The target is a response regulator receiver domain-containing protein from Polaribacter: MLQKKVKILLIENDEMEIFKFKRALSSKFSDFTIIFANNGKEALSILENCFPDIILLDLNMPDINGFDFLTNVKNLSQIKHIPIIVLTTSNNINDIKKCYKLGIAGYLLKSLNDEDYLIKINKIMKYWSVNDFIRK

The starting binder is an antibody Fv: VH: QVQLVQSGAEVKKPGASVKVSCKASGYSLINILIHWVRQAPGQGLEWMGRINYSSGDTKYAPRLQDRVTMTRDTSTSTVYMELSSLRSEDTAVYYCARSHVDTFSIDYWGQGTTVTVSS VL: DVVMTQSPLSLPVTLGQPASISCKSSQSLLVLGTKSLLNWFQQRPGQSPRRLIYEASIRASGVPDRFSGSGSGTDFTLKISRVEAEDVGVYYCMQSFQAPWTFGQGTRLEIK

Computed backbone of the complex, before any changes:
Amino acid sequence: MLQKKVKILLIENDEMEIFKFKRALSSKFSDFTIIFANNGKEALSILENCFPDIILLDLNMPDINGFDFLTNVKNLSQIKHIPIIVLTTSNNINDIKKCYKLGIAGYLLKSLNDEDYLIKINKIMKYWSVNDFIRK
Amino acid sequence: QVQLVQSGAEVKKPGASVKVSCKASGYSLINILIHWVRQAPGQGLEWMGRINYSSGDTKYAPRLQDRVTMTRDTSTSTVYMELSSLRSEDTAVYYCARSHVDTFSIDYWGQGTTVTVSS
Amino acid sequence: DVVMTQSPLSLPVTLGQPASISCKSSQSLLVLGTKSLLNWFQQRPGQSPRRLIYEASIRASGVPDRFSGSGSGTDFTLKISRVEAEDVGVYYCMQSFQAPWTFGQGTRLEIK
Repeated sequence: MLQKKVKILLIENDEMEIFKFKRALSSKFSDFTIIFANNGKEALSILENCFPDIILLDLNMPDINGFDFLTNVKNLSQIKHIPIIVLTTSNNINDIKKCYKLGIAGYLLKSLNDEDYLIKINKIMKYWSVNDFIRK
Repeated sequence: QVQLVQSGAEVKKPGASVKVSCKASGYSLINILIHWVRQAPGQGLEWMGRINYSSGDTKYAPRLQDRVTMTRDTSTSTVYMELSSLRSEDTAVYYCARSHVDTFSIDYWGQGTTVTVSS
Repeated sequence: DVVMTQSPLSLPVTLGQPASISCKSSQSLLVLGTKSLLNWFQQRPGQSPRRLIYEASIRASGVPDRFSGSGSGTDFTLKISRVEAEDVGVYYCMQSFQAPWTFGQGTRLEIK
């Protein structure tokens, strides 16, 4: 039953990463709607009036680092339920531990290889496409 | 329908600054990048940088990053490029140009603004 | 920086004949195994550039079908099947794969 597209908020400041994500999703999946935010501040502003089904977050942002964003969302009762998947270049175990303590739904290392990137995006989207979400 | 309208020609002395405006109309500015590209007389095109209209985030060419500043005014749908410490080599036509974050390609260009730096 | 090299830099063409412009990049522009971020622009005398081709081979809206782009990775070609008088101008390739975005030197097309 694909009556409603899954809404994704992608938080990413690198235009090439946004382009790659959009193209990876469009090549295999039509059931997703993507909203982009360039930083955590813009993302929080969007979340005031828009309620995505899932959030994809890059930790490395110039204004508000990803940990500050995670903390802000966790403290807001209206949006703290939204699954956040971290997609980042950091393989630091301390970052992974911190993110999971903040209640993320997954931590994925960005691939440098295009084929491996496509495999990862495909697996994420297959999993979430069969999930039930909290919706109005 | 999409239009990028730039401010008029400028004449400057070396060491001064110039601020060129680019007003966007005819489309939503959500997820729009505004690029600045210059062309010295008889020369090719040089990318100077871009600003994300929605977020205000900027990225500059490394050779210009110490002298260029890009800003936007969301109330007037206008982007600005300021180039400081002008030199005669900065004499050029300055273009603003548009791309969308998901296409990674420039699709519309402004009319150009001539900046002359006389020494 | 990614270096873009065009050839020829000057291209005199007889009306109605084909024209071909080469563009080579110093590194691959290929994304996701199939997409090359290579763009072609036309600048007519006294005018702003306009987009002809993006993603190496996709013709922009409103561009006549006598213009075509081909190539992948590092080697790209713009072709004009039958040159018309309105095609006079300078043609630029540009890579949008990596900042700073960089242009080729330009190819001046003239009617001989």

The site is mostly helical, with hydrophobic Met16 and Phe19 flanked by charged Glu15, Lys22 and Arg23, and Phe36 on a nearby strand. Binder residues carry H: or L: for the heavy or light chain, numbered sequentially along each, while target residues have no prefix. All structures and outcomes here are computed, not measured. Each mutant is compared with its parent, the best design so far.

H:Ile32 makes no lasting contact with the target. What is the expected effect of H:Ile32 to Tyr on binding?

Prediction: Essentially none, so the parent stays. Tyrosine also fails to engage the target, which probably explains why the added ring matters little.

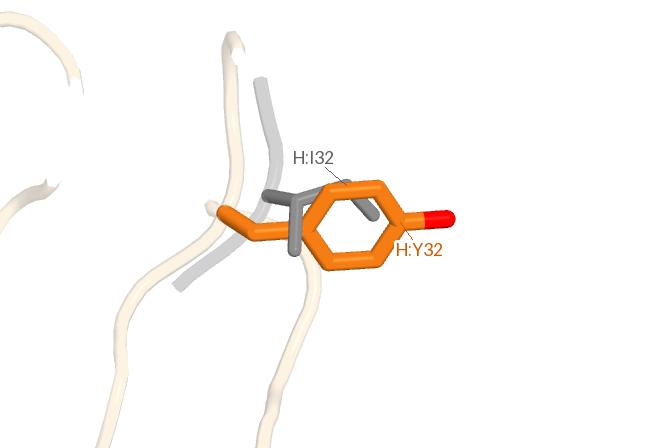
H:Ile32 to Tyr, with the old side chain gray and the new one orange; target residues, blue in other close-ups, are too distant to appear. Only one of the repeated predictions is pictured each time, with dashes for its possible hydrogen bonds; the discussion ignores those that don't recur across predictions.

H:Leu33 rests against Glu15, while L:Leu30 has no steady partner on the target. After H:Leu33 to His and L:Leu30 to Ile, does the antibody bind more or less avidly?

Prediction: Less avidly, and the parent stays. The mutant cannot be placed reliably on the target, so no contacts explain the loss, and either substitution could be responsible.

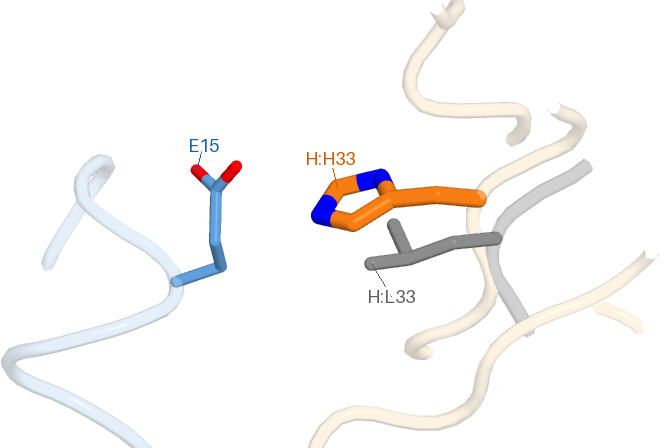
H:Leu33 to His beside target Glu15.

H:Asn31 lies against Phe36, and H:Ser55 grazes Asn38, Asn39 and Glu42. True or false: a mutant with H:Asn31 to His and H:Ser55 to Met binds about as well as the parent?

Prediction: False; it is modelled to bind far better and becomes the parent. Histidine keeps the Phe36 contact and hydrogen bonds to both that residue's backbone and Glu42, while methionine settles against Asn38. The added bonds and packing plausibly outweigh a lost hydrogen bond from H:Asn52 to Asn38, though neither substitution can take sole credit.

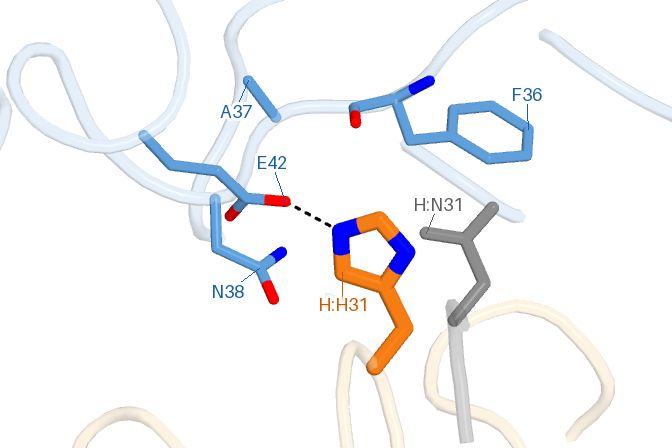
H:Asn31 to His with target Phe36, Ala37, Asn38 and Glu42.

H:Asn52 now only brushes Glu15 and Asn38, and L:Gly33 just reaches Asp114. What do H:Asn52 to Gln and L:Gly33 to Lys do to binding?

Prediction: They weaken it greatly and are dropped. No dependable structure emerges to show why. Longer side chains may crowd the interface, or the light-chain loop may need glycine's flexibility.

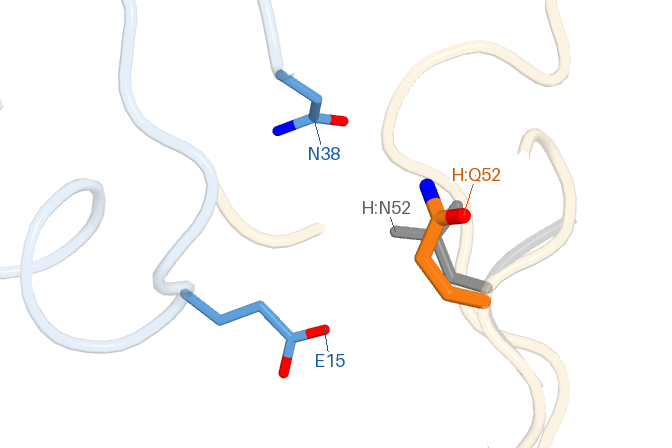
H:Asn52 to Gln, overlaid on the parent's pose, near target Glu15 and Asn38.

H:His31 hydrogen bonds to Glu42 and the Phe36 backbone. Would H:His31 to Trp be a gain or a loss?

Prediction: A large loss, so histidine stays. The mutant's placement is uncertain, but this substitution acts alone, and tryptophan's double ring may simply be too bulky beside Phe36.

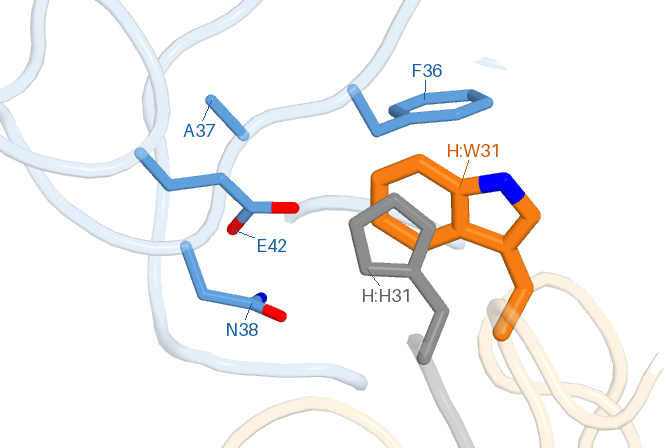
H:His31 to Trp with target Phe36, Ala37, Asn38 and Glu42.

Like H:His31, H:Asp102 touches Phe36, and it also forms a salt bridge with Lys22. What effect should we expect from H:His31 to Phe with H:Asp102 to Ile?

Prediction: Sharply diminished binding, and the parent stays. There is no trustworthy pose to inspect. However, phenylalanine cannot make histidine's side-chain hydrogen bonds and isoleucine cannot form a salt bridge, so either could contribute.

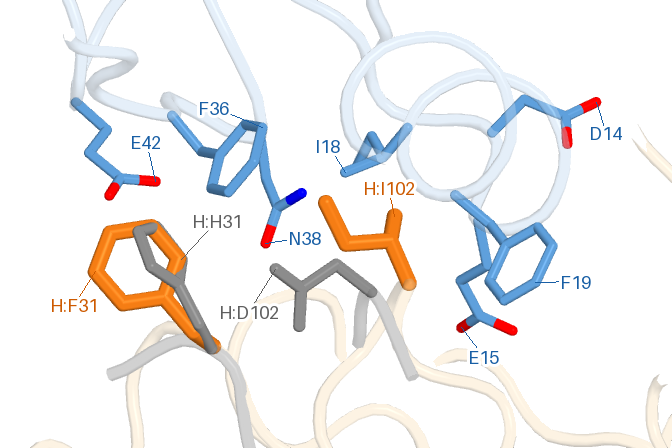
H:His31 to Phe and H:Asp102 to Ile, overlaid on the parent's pose, with target residues including Ile18, Phe19, Phe36 and Glu42.

H:Met55 leans on Asn38, while L:Phe97 only skims Met16. After H:Met55 to Ser and L:Phe97 to Leu, is binding more or less avid?

Prediction: Less avid, so neither is kept. Serine makes only glancing contact with Asn38 and Asn39, and leucine remains marginal at Met16. Elsewhere, L:Lys35 and L:Glu55 lose their packing against Phe19, suggesting a generally looser fit.

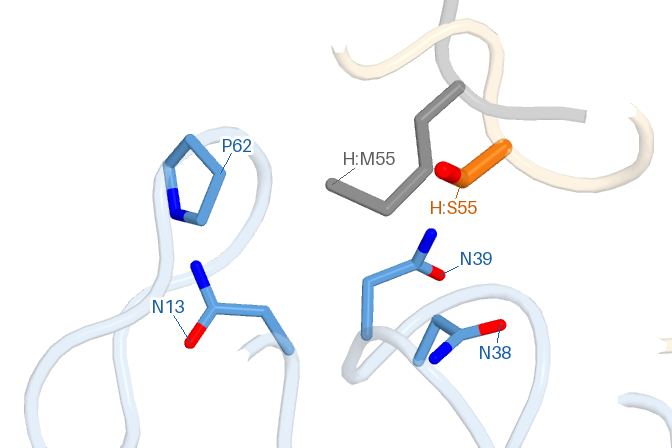
H:Met55 to Ser near target Asn13, Asn38, Asn39 and Pro62.

H:Phe104, in the third heavy-chain binding loop, presses against Glu15, Met16 and Phe19. True or false: H:Phe104 to Leu leaves binding about the same?

Prediction: False; computed binding improves, and this mutant becomes the parent. Leucine touches the same residues, while H:Val101 gains contact with Ile18, L:Leu37 with Met16 and H:Met55 with Asn13. A smaller hydrophobic side chain may let the surrounding loops sit closer.

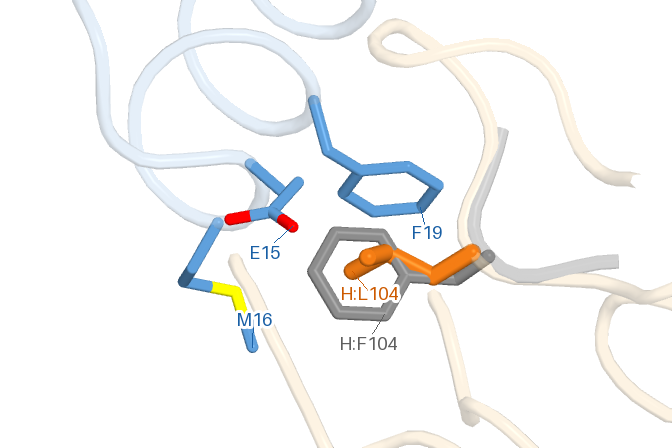
H:Phe104 to Leu against target Glu15, Met16 and Phe19.

H:Met55 now contacts Asn13, Asn38 and Pro62, and L:Lys35 lies along Phe19. What do H:Met55 to Ser and L:Lys35 to Ile do to binding?

Prediction: They strengthen it, and both carry forward. Serine gives up methionine's packing, but isoleucine reaches Arg23 as well as Phe19. A plausible reading is that a hydrophobic side chain suits Phe19 and removes a positive charge near Arg23, although that substitution is not tested alone.

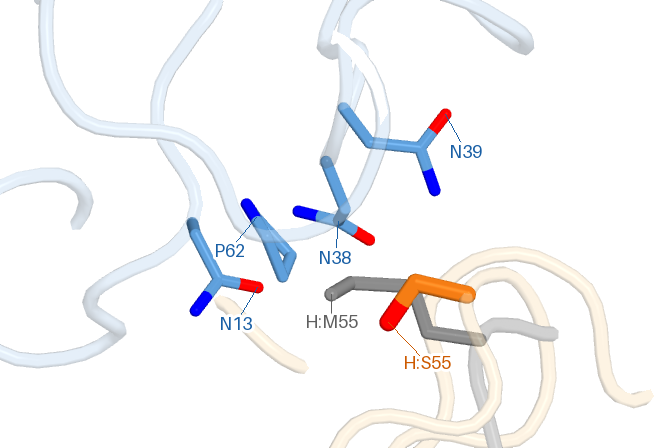
H:Met55 to Ser with target Asn13, Asn38, Asn39 and Pro62.

H:Arg50 forms a salt bridge with Glu15, as L:Glu55 does with Arg23. Would H:Arg50 to Lys plus L:Glu55 to Asn be a gain or a loss?

Prediction: A loss, and the parent stays. Lysine preserves the bridge to Glu15, but neutral asparagine hardly reaches Phe19 or Arg23. H:Lys59 also loses salt bridges to Asp14 and Glu15, so reduced charge pairing is a likely cause.

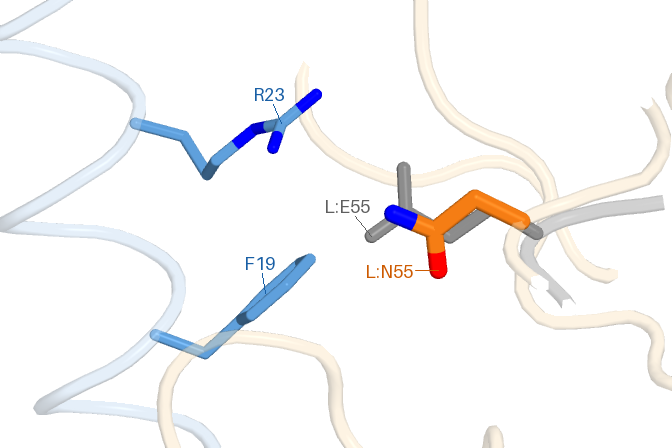
L:Glu55 to Asn beside target Phe19 and Arg23.

H:His31 still bonds to Phe36 and Glu42, while H:Thr103 lightly touches Phe19. What is the expected effect of H:His31 to Asn with H:Thr103 to Met?

Prediction: No appreciable effect, so the parent stays. Asparagine keeps the Phe36 contact without the hydrogen bonds, and methionine only grazes Phe19 and Arg23. A new hydrogen bond from H:Ser55 to Asn38 may compensate, or histidine's bonds may matter little in this parent.

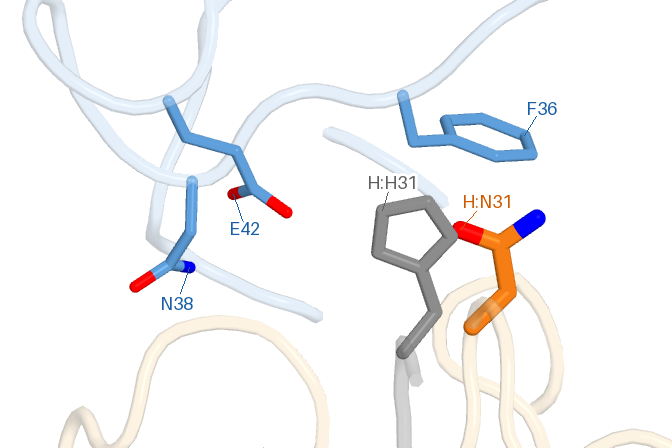
H:His31 to Asn with target Phe36, Asn38 and Glu42.

H:Leu33 meets Glu15, and L:Val31 nestles among Met16, Phe19 and Lys20. After H:Leu33 to Asn and L:Val31 to Leu, does the antibody bind more or less avidly?

Prediction: Apparently neither, and the parent is retained. Asparagine largely withdraws from Glu15, while leucine keeps valine's partners. That patch seems able to accommodate a slightly larger aliphatic group.

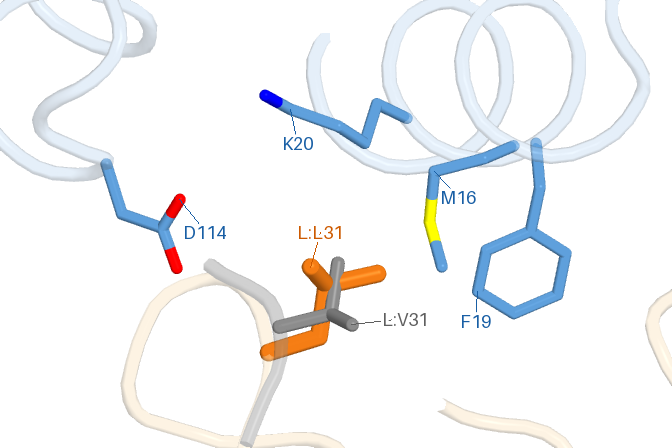
L:Val31 to Leu among target Met16, Phe19, Lys20 and Asp114.

The parent holds Phe36 and Glu42 through H:His31 and touches Glu15 through H:Leu33. True or false: a mutant with H:His31 to Asn and H:Leu33 to Val binds about equally well?

Prediction: True, and the parent stays. Valine maintains the Glu15 contact, while asparagine scarcely meets Phe36. Histidine's hydrogen bonds therefore look dispensable in this background.

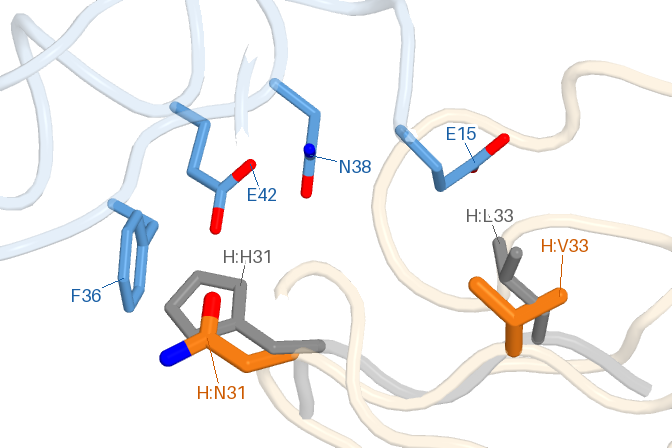
H:His31 to Asn and H:Leu33 to Val with target Glu15, Phe36, Asn38 and Glu42.

H:Arg50 pairs with Glu15, and H:Val101 sits at the fringe of Glu15, Ile18 and Asn38. What do H:Arg50 to Tyr and H:Val101 to Phe do to binding?

Prediction: They weaken it and are dropped. Tyrosine hydrogen bonds to Glu15, and phenylalanine lies against Glu15 and Ile18. These contacts apparently fail to repay the lost salt bridge and nearby disturbances, including H:Asp102 leaving Phe36.

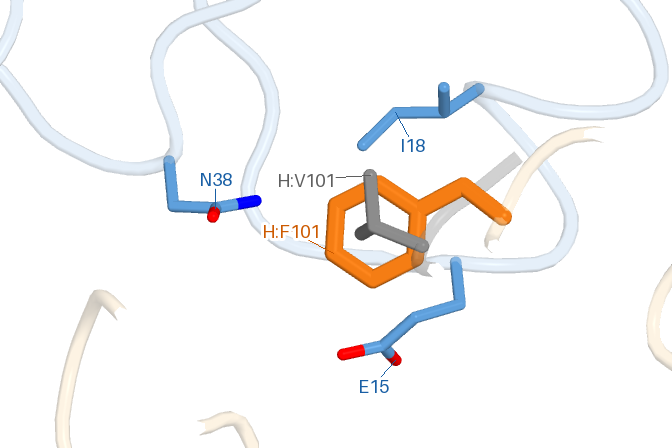
H:Val101 to Phe near target Glu15, Ile18 and Asn38.

The best design overall carries H:Asn31 to His, H:Phe104 to Leu and L:Lys35 to Ile. Its interface is confidently modelled, and it is predicted to bind far better than the start.

Its sequence is: VH: QVQLVQSGAEVKKPGASVKVSCKASGYSLIHILIHWVRQAPGQGLEWMGRINYSSGDTKYAPRLQDRVTMTRDTSTSTVYMELSSLRSEDTAVYYCARSHVDTLSIDYWGQGTTVTVSS VL: DVVMTQSPLSLPVTLGQPASISCKSSQSLLVLGTISLLNWFQQRPGQSPRRLIYEASIRASGVPDRFSGSGSGTDFTLKISRVEAEDVGVYYCMQSFQAPWTFGQGTRLEIK

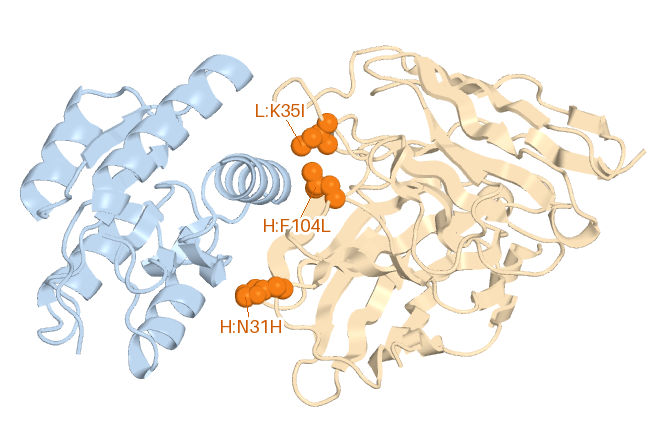
The final complex, with the target pale blue, the binder pale orange and side chains that differ from the start as orange spheres.

Against this target, the predictions favor aliphatic side chains around Met16 and Phe19: leucine over phenylalanine at H:104, alongside L:Ile35, L:Leu37 and valine or leucine at L:31. L:Leu32, never varied, extends that surface to Tyr117 and Leu118. Around this core they favor complementary charges, with H:Arg50 and H:Lys59 facing Glu15, H:Asp102 facing Lys22 and L:Glu55 facing Arg23, though the evidence comes from paired substitutions.

Beside Phe36, the predictions favor a modest polar residue at H:31, either histidine or, in the final background, asparagine. They argue against tryptophan there and, less directly, phenylalanine, and against trading the surrounding salt bridges for neutral or bulky side chains.